# Fitting a minibinder to an archaeal OB domain protein

The starting design is an 86-residue minibinder that lays its fourth strand alongside a strand of its target, a transport-associated OB type 2 domain-containing protein from a Candidatus Bathyarchaeota archaeon.

Target: MRKGRILQVGTPRELYMRPKSIFVAHFVGEANFLEGYVDALQGGEATVRLRGDLLVQVRGADARLGERIVLSIRPEALTIRRGRSNDVNSLPGRVERVMFEGVNMRYEIRLDNEDLLVVVRPTLLGDSYEVGERVSVSFSPDKVMVFPYPKRGLRGELSLE

Starting design: SKNILTHTNDDGYRVGYNKDTKILVIVVGEEGEPQLILVAEGVDEEEFEFFKNLSKKQRKKLYKFAKKYMKNPSPDGFEELIKLLQ

Predicted complex (target, then binder):
């Protein structure tokens, strides 16, 4: 009985930029994962409904209306700013942790819908933020990868406990 | 994760394996060439041990296979790879 199969082969950059599965996205580099459903499809973009009824736009999704999906966003593809925003793909939250990593600052942001996002910004660029501060985390629709929701669930599929 | 097993050689050959998901990840290099990453699913621990213990000659064959596979993927590629390396 045959079991094993190759999922993907490529350079580190190719797998980082274009992983074909949530497993590859997770193994080759840090990624944020957000669960949602496809709420609408129009003009090469999808509207995705996240937990807490937050709506975001993603481009180039190969998904069907009503499908349960996982969004993957690299920490350095996220932007952060002080305060609230009504901009498309701007998610409200608060800074939960701040870490100085040298060339980069790392922020853990607790979104109002209780999802956690990691944001990585160059240390020398932009503002700094403190624990407890109200922020908005934003991303471009073309910086989001879309995957089918895994049968084992997100935590089970990524061996997170 | 505690269920991820990793093996690394001095020449940059790395093999990672997740016992829960049965996912194998191989990072393999060749002098003067870009590194390649091969990801496979449905891999058991015996197969992980096999890839962990590849010789230098076998790792060169693996790299060449991976380059060829990128251009012409095959549904039987994993089985073909194991047979090639035996």
């Amino acid at each position: 009985m045959r079991k094993g199969r190759i999922l993907q082969v490529g350079t580190p950059r190719e797998l980082y930029m274009r992983p074909k599965s949530i497993f590859v996205a997770h193994f080759v580099g840090e990624a944020n994962f957000l669960e949602g459903y496809v709420d609408a499809l129009q003009g090469g973009e999808a509207t995705v409904r996240l937990r807490g009824d937050l709506l975001v736009q993603v481009r180039g999704a190969d998904a069907r209306l009503g499908e349960r999906i996982v969004l993957s966003i690299r920490p350095e593809a996220l932007t952060i700013r002080r305060g609230r925003s009504n901009d498309v793909n701007s998610l409200p939250g608060r800074v939960e942790r701040v870490m100085f990593e040298g060339v980069n600052m790392r922020y853990e942001i607790r979104l109002d819908n209780e999802d956690l996002l990691v944001v990585v910004r160059p240390t020398l660029l932009g503002d700094s933020y403190e624990v407890g501060e109200r922020v908005s985390v934003s991303f471009s629709p073309d910086k989001v990868m879309v995957f089918p929701y895994p049968k084992r669930g997100l935590r089970g599929e990524l061996s997170l406990e | 994760s505690k269920n991820i097993l990793t093996h690394t050689n001095d020449d940059g050959y790395r093999v990672g394996y997740n016992k829960d998901t049965k996912i194998l990840v191989i990072v393999v290099g060749e002098e003067g060439e870009p590194q390649l990453i091969l990801v496979a699913e449905g891999v058991d621990e015996e197969e992980f041990e096999f890839f962990k213990n590849l010789s230098k000659k076998q790792r060169k064959k693996l790299y060449k296979f991976a380059k060829k596979y990128m251009k012409n993927p095959s549904p039987d590629g994993f089985e073909e790879l194991i047979k090639l390396l035996q």

Binder residues I37, V39 and E41 form backbone hydrogen bonds with target G10, L7, Q8 and R5. Binder I23 and V25 meet the target's helical F23 and F27, while the binder's helices set F65, Y69, M70 and F78 around target I6 and V9.

All structures, and all verdicts on binding, are computed rather than measured. Each variant is built on the best design so far and compared with it, and its swaps are carried forward only if it improves the prediction.

## The paired strands and their flanks

Problem: True or false: I23V makes the design a weaker binder of the target.

Solution: False; predicted binding barely shifts. On the binder's third strand, valine rests against target F23 as isoleucine does, so the extra carbon seems dispensable.

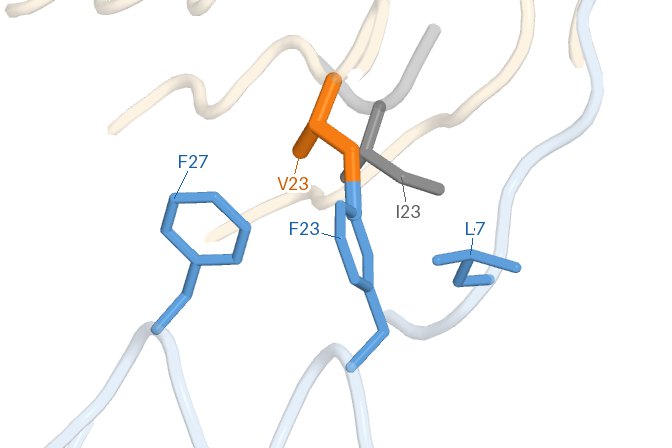
I23V near target L7, F23 and F27, with the old side chain gray, the new one orange and target residues blue. The close-ups each come from a single predicted structure, whose polar contacts are dashed; a bond that most other predictions lack is treated as absent in the text.

Problem: Does E41L leave the target bound more firmly than the best design so far does?

Solution: No, about as firmly, by prediction. On the fourth strand, leucine gives up the salt bridge to target R5, keeps the backbone hydrogen bond and the L7 contact, and reaches target F23. The new nonpolar contact may offset the lost charge pair.

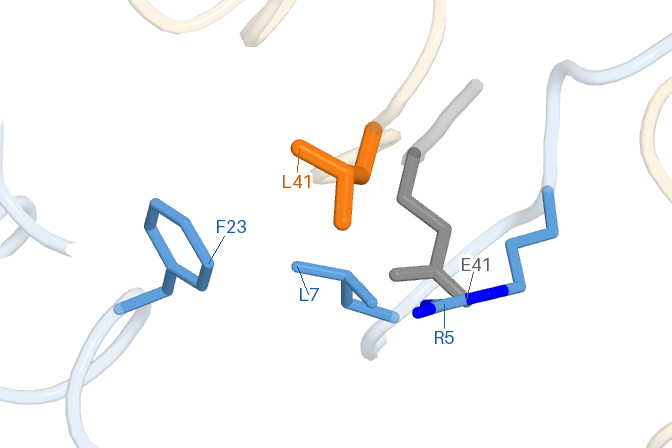
E41L beside target R5, L7 and F23.

Problem: Will the target be bound less tightly after I23E and Q35M?

Solution: No, it is predicted to be bound more tightly. Binder E23 still leans on target F23 and adds a hydrogen bond to target S21, despite the like charge of target E157 nearby. In a binder loop, M35 touches target P12 as glutamine does. The hydrogen bond may help, but neither swap is tested alone. Both are kept.

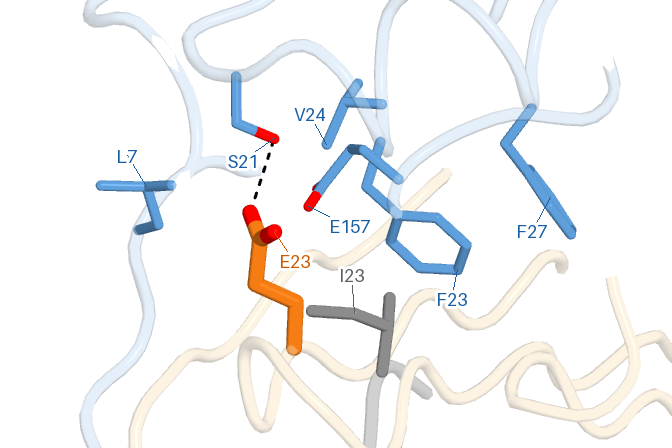
I23E among target S21, F23, V24 and E157.

Problem: Evaluate the effect of Y69K on the binder's affinity for the target.

Solution: Predicted affinity increases, and the swap is kept. On the second helix, lysine contacts target I6 and V9 as tyrosine does, something its long hydrocarbon stem allows. Binder P75 gains contact with target R5 and a backbone hydrogen bond to I6, though other packing on those two residues is lost. Removing the ring may let the P75 loop settle against the target strand.

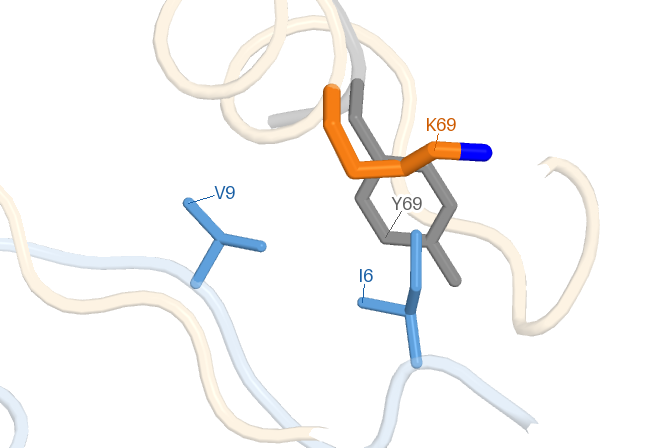
Y69K next to target I6 and V9.

Problem: True or false: M70G with E79Q weakens binding.

Solution: True, modelled binding becomes weaker. Methionine on the second helix covers target V9 and G10, whereas glycine only grazes V9, and binder K69 loses its contacts too. On the third helix, Q79 stays against target K3 and adds a hydrogen bond to the G4 backbone. Lost packing is a plausible cause, though the swaps are not separated.

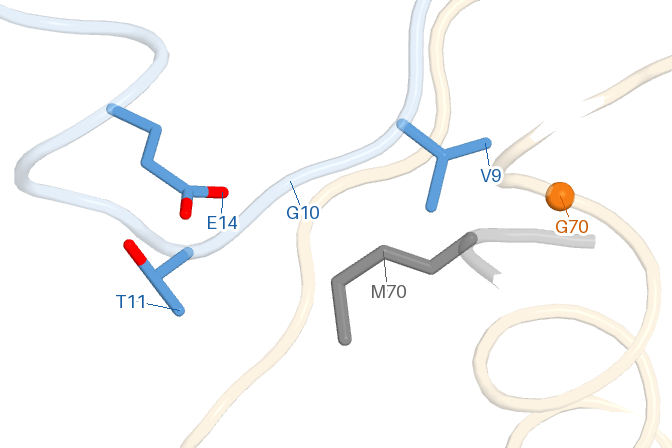
M70G near target V9, G10, T11 and E14.

## The target's aromatic patch

Problem: Is the target held more firmly with V25A than in the best design so far?

Solution: No, the computed hold is about as firm. Alanine on the third strand still reaches target F23 and F27, which suggests that a small nonpolar side chain is enough here.

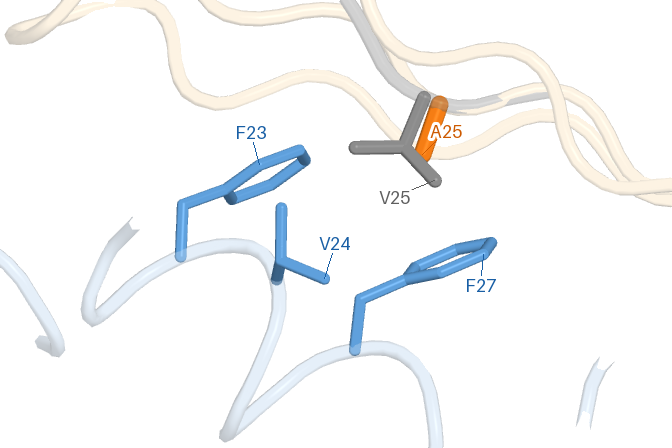
V25A facing target F23, V24 and F27.

Problem: Will the target be bound less tightly after I4F and E23F?

Solution: Yes, less tightly, according to the prediction. On the first strand, binder I4 meets target F23, L158 and S159, while phenylalanine meets F27 instead. The new ring at binder position 23 touches target L7, F23 and E157 but cannot hydrogen-bond to S21. Binder R14 also loses its hold on target F27. Either ring might crowd this patch.

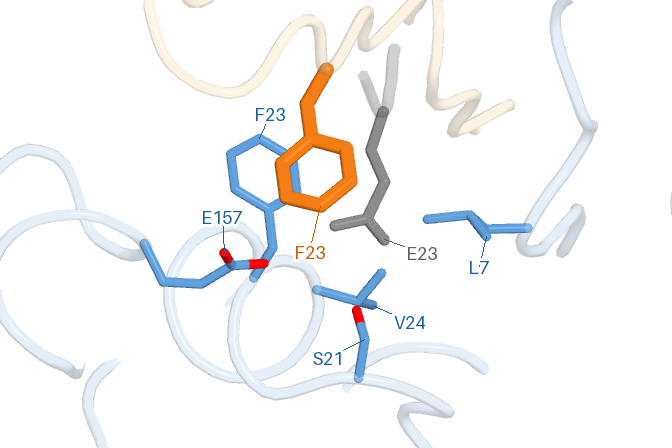
E23F among target L7, S21, F23 and E157.

## The binder's third helix and the loop before it

Problem: Evaluate the effect of E79P on affinity.

Solution: There is no discernible effect on predicted affinity. Proline contacts target K3 just as glutamate does, so a negative charge appears unnecessary here.

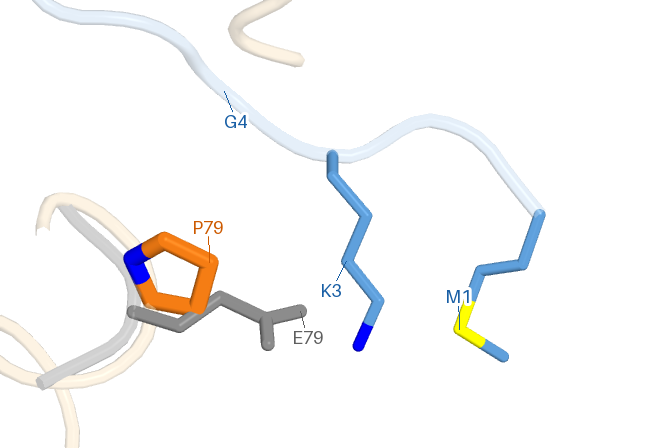
E79P beside target M1, K3 and G4.

Problem: True or false: S74W makes the design a weaker binder.

Solution: True, it is predicted to be weaker. The loop serine brushes target I6, while tryptophan finds no lasting partner. Neighboring binder P75 loses its contact with target R5 and its backbone bond to I6. These are the contacts that appear with Y69K, which supports the idea that this loop's placement matters.

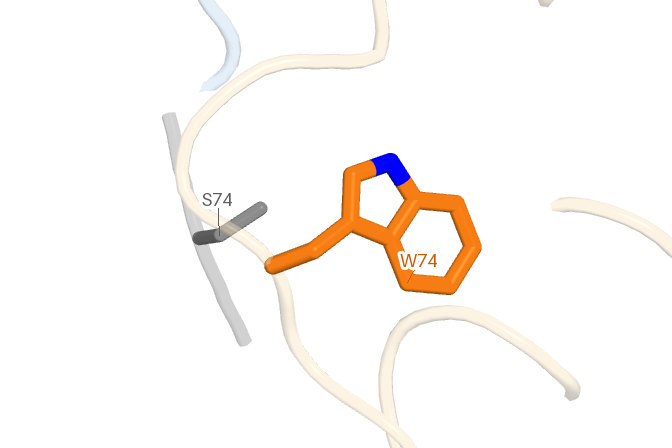
S74W on the binder, with no target residue near enough to be drawn.

## Around target F23, R152 and E157

Problem: Do D20Y and E79T leave the target bound more firmly?

Solution: No, about as firmly in the model. In a binder loop, Y20 loses aspartate's salt bridge to target R152 but lies against R152 and G156. Binder T79 hardly reaches target K3, while binder N3 gains a hydrogen bond to target S159. Gains and losses may cancel.

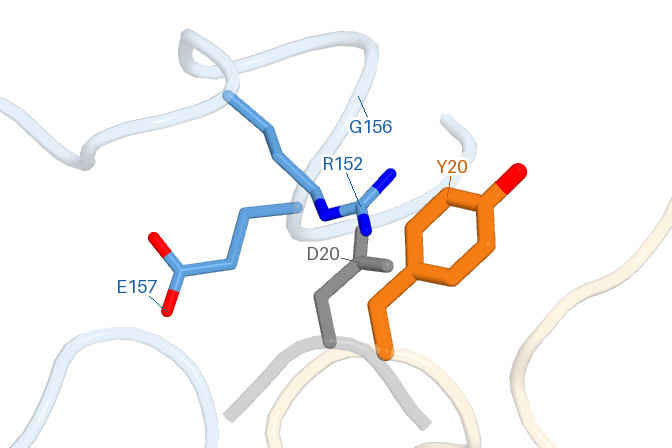
D20Y near target R152, G156 and E157.

Problem: Will binding be less tight after E23R and D76E?

Solution: Yes, it is expected to loosen. Binder R23 forms a salt bridge with target E157, but loses the S21 hydrogen bond and sits near the target's positive R152. Binder R14 again lets go of target F27. Binder loop position 76 only skims target I6 with either side chain, so arginine is the likelier cause, though this is unproven.

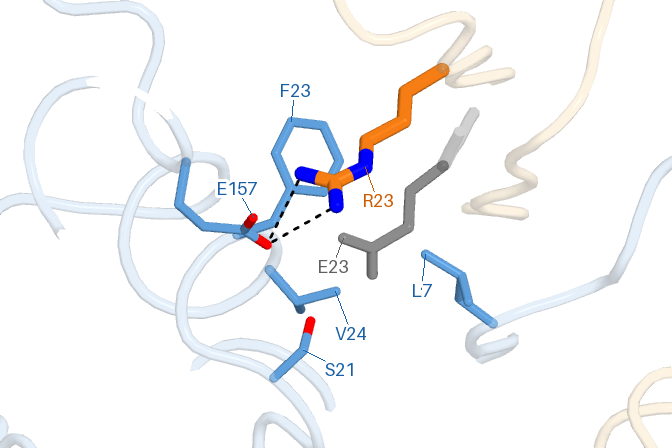
E23R among target L7, S21, F23 and E157.

Problem: Evaluate the effect of Y17F on affinity for the target.

Solution: Computed affinity is essentially unchanged. Either ring on the second strand makes only glancing contact with target F23, so the hydroxyl seems to contribute little.

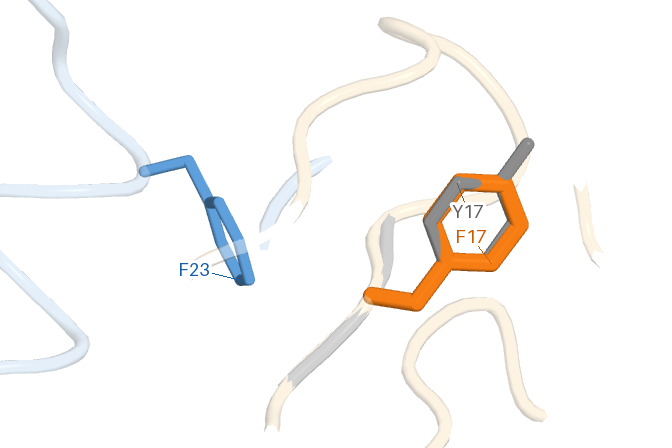
Y17F near target F23.

Problem: True or false: I4F with M35L weakens binding.

Solution: True, predicted binding weakens. Binder F4 contacts target F23 and H26 but gives up L158 and S159, while binder L35 preserves the contact with target P12. Both variants containing I4F fare worse, hinting that isoleucine fits better, although neither isolates it.

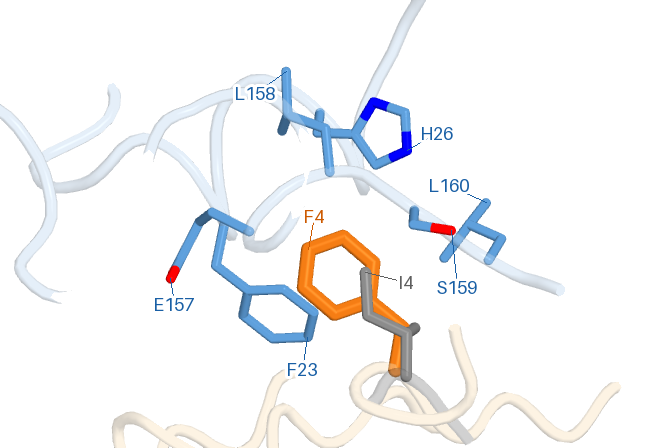
I4F near target F23, H26, L158 and S159.

## The flanks of the strand pair

Problem: Do D20S and M70Y hold the target more firmly than the best design so far does?

Solution: Yes, more firmly by prediction, and both are kept. Binder Y70 retains methionine's contacts with target V9 and G10 and extends to E14, with which it forms a hydrogen bond. Binder S20 trades the salt bridge with target R152 for a hydrogen bond to E157, and binder E23 is no longer close to that like charge. Either swap, or both, could be responsible.

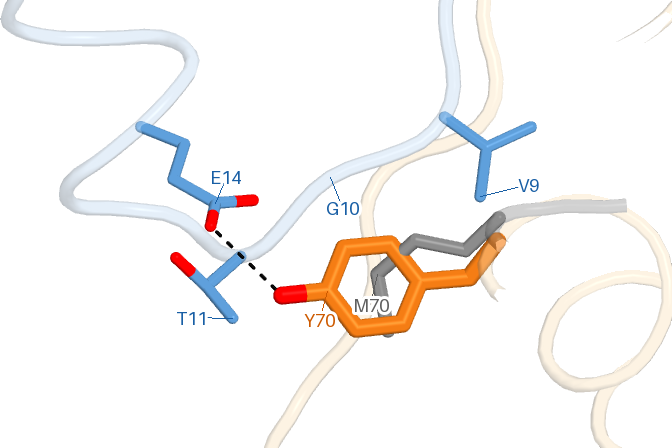
M70Y beside target V9, G10, T11 and E14.

Problem: Will the target be bound less tightly after E23M and F78Y?

Solution: Yes, the modelled grip is looser. Binder M23 touches target S21 and F23 without the hydrogen bond. On the third helix, Y78 keeps phenylalanine's contact with target G4 but loses I6, perhaps because a hydroxyl suits that nonpolar spot poorly. Either loss could matter.

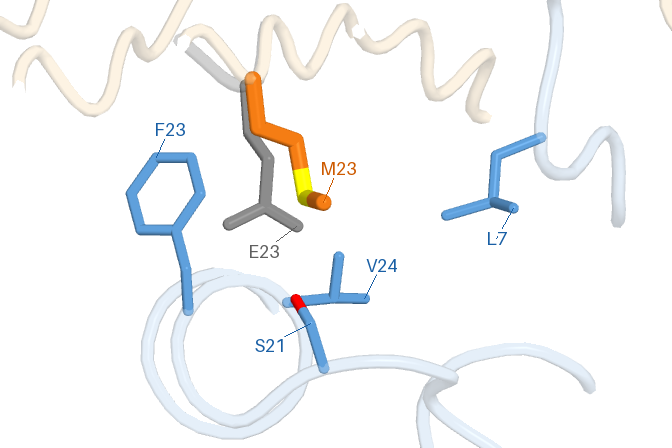
E23M among target L7, S21, F23 and V24.

Problem: Evaluate the effect of V15M and E23F on affinity.

Solution: Predicted affinity decreases sharply. On the second strand, V15 grazes target F27, whereas methionine makes no consistent contact. Phenylalanine at binder position 23 meets target L7 and F23 but forfeits the S21 bond. Binder N3 also loses target R152 and E157, and binder I4 loses target L158. The contacts do not fully explain so large a drop.

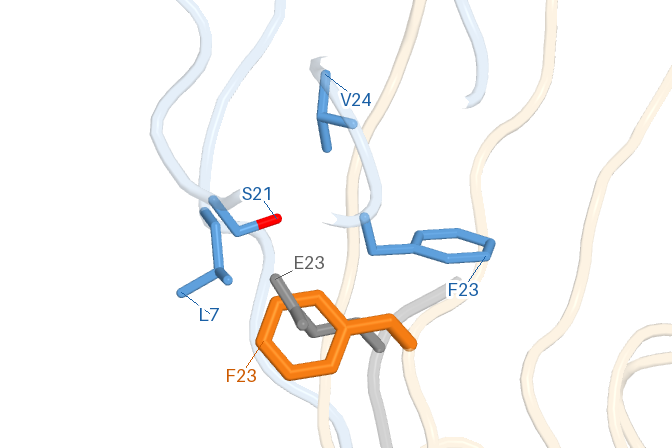
E23F near target L7, S21, F23 and V24.

## What the target wants

The best design overall carries D20S, I23E, Q35M, Y69K and M70Y. It is predicted to bind far better than the starting design, with a confidently modelled interface.

Final design: SKNILTHTNDDGYRVGYNKSTKELVIVVGEEGEPMLILVAEGVDEEEFEFFKNLSKKQRKKLYKFAKKKYKNPSPDGFEELIKLLQ

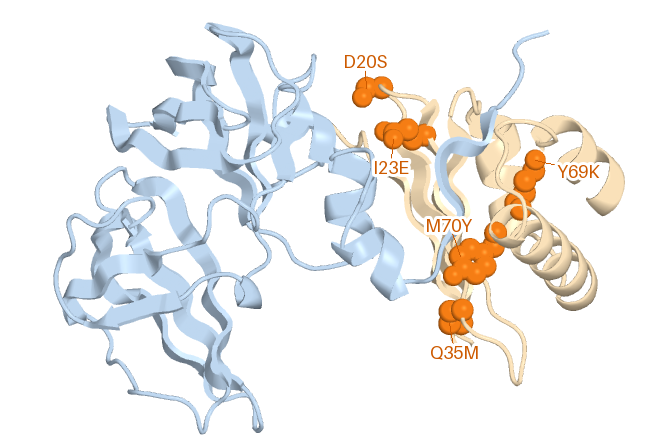
The final complex, with the target pale blue, the binder pale orange and side chains that differ from the start as orange spheres.

The predictions favor a binder that pairs its backbone with the target strand through I37, V39 and E41, with P75 adding a bond to target I6. Around target I6 and V9, they favor hydrocarbon surface from binder F65, F78 and K69, where lysine does better than tyrosine. The best design also has a tyrosine at binder position 70 that both packs and hydrogen-bonds to target E14.

Around target F23 and F27, the favored binder combination is isoleucine at 4, a small nonpolar residue at 25, glutamate at 23 bonding to target S21, and serine at 20 bonding to target E157. The evidence for I4, S20, E23 and Y70 comes from paired swaps. Binder positions 17, 41 and 79 each tolerate the single swap tried.

The predictions argue against tryptophan at binder position 74 and, less certainly, against glycine at 70, phenylalanine at 4, tyrosine at 78, methionine at 15, and replacing E23 with a side chain that gives up the hydrogen bond to target S21.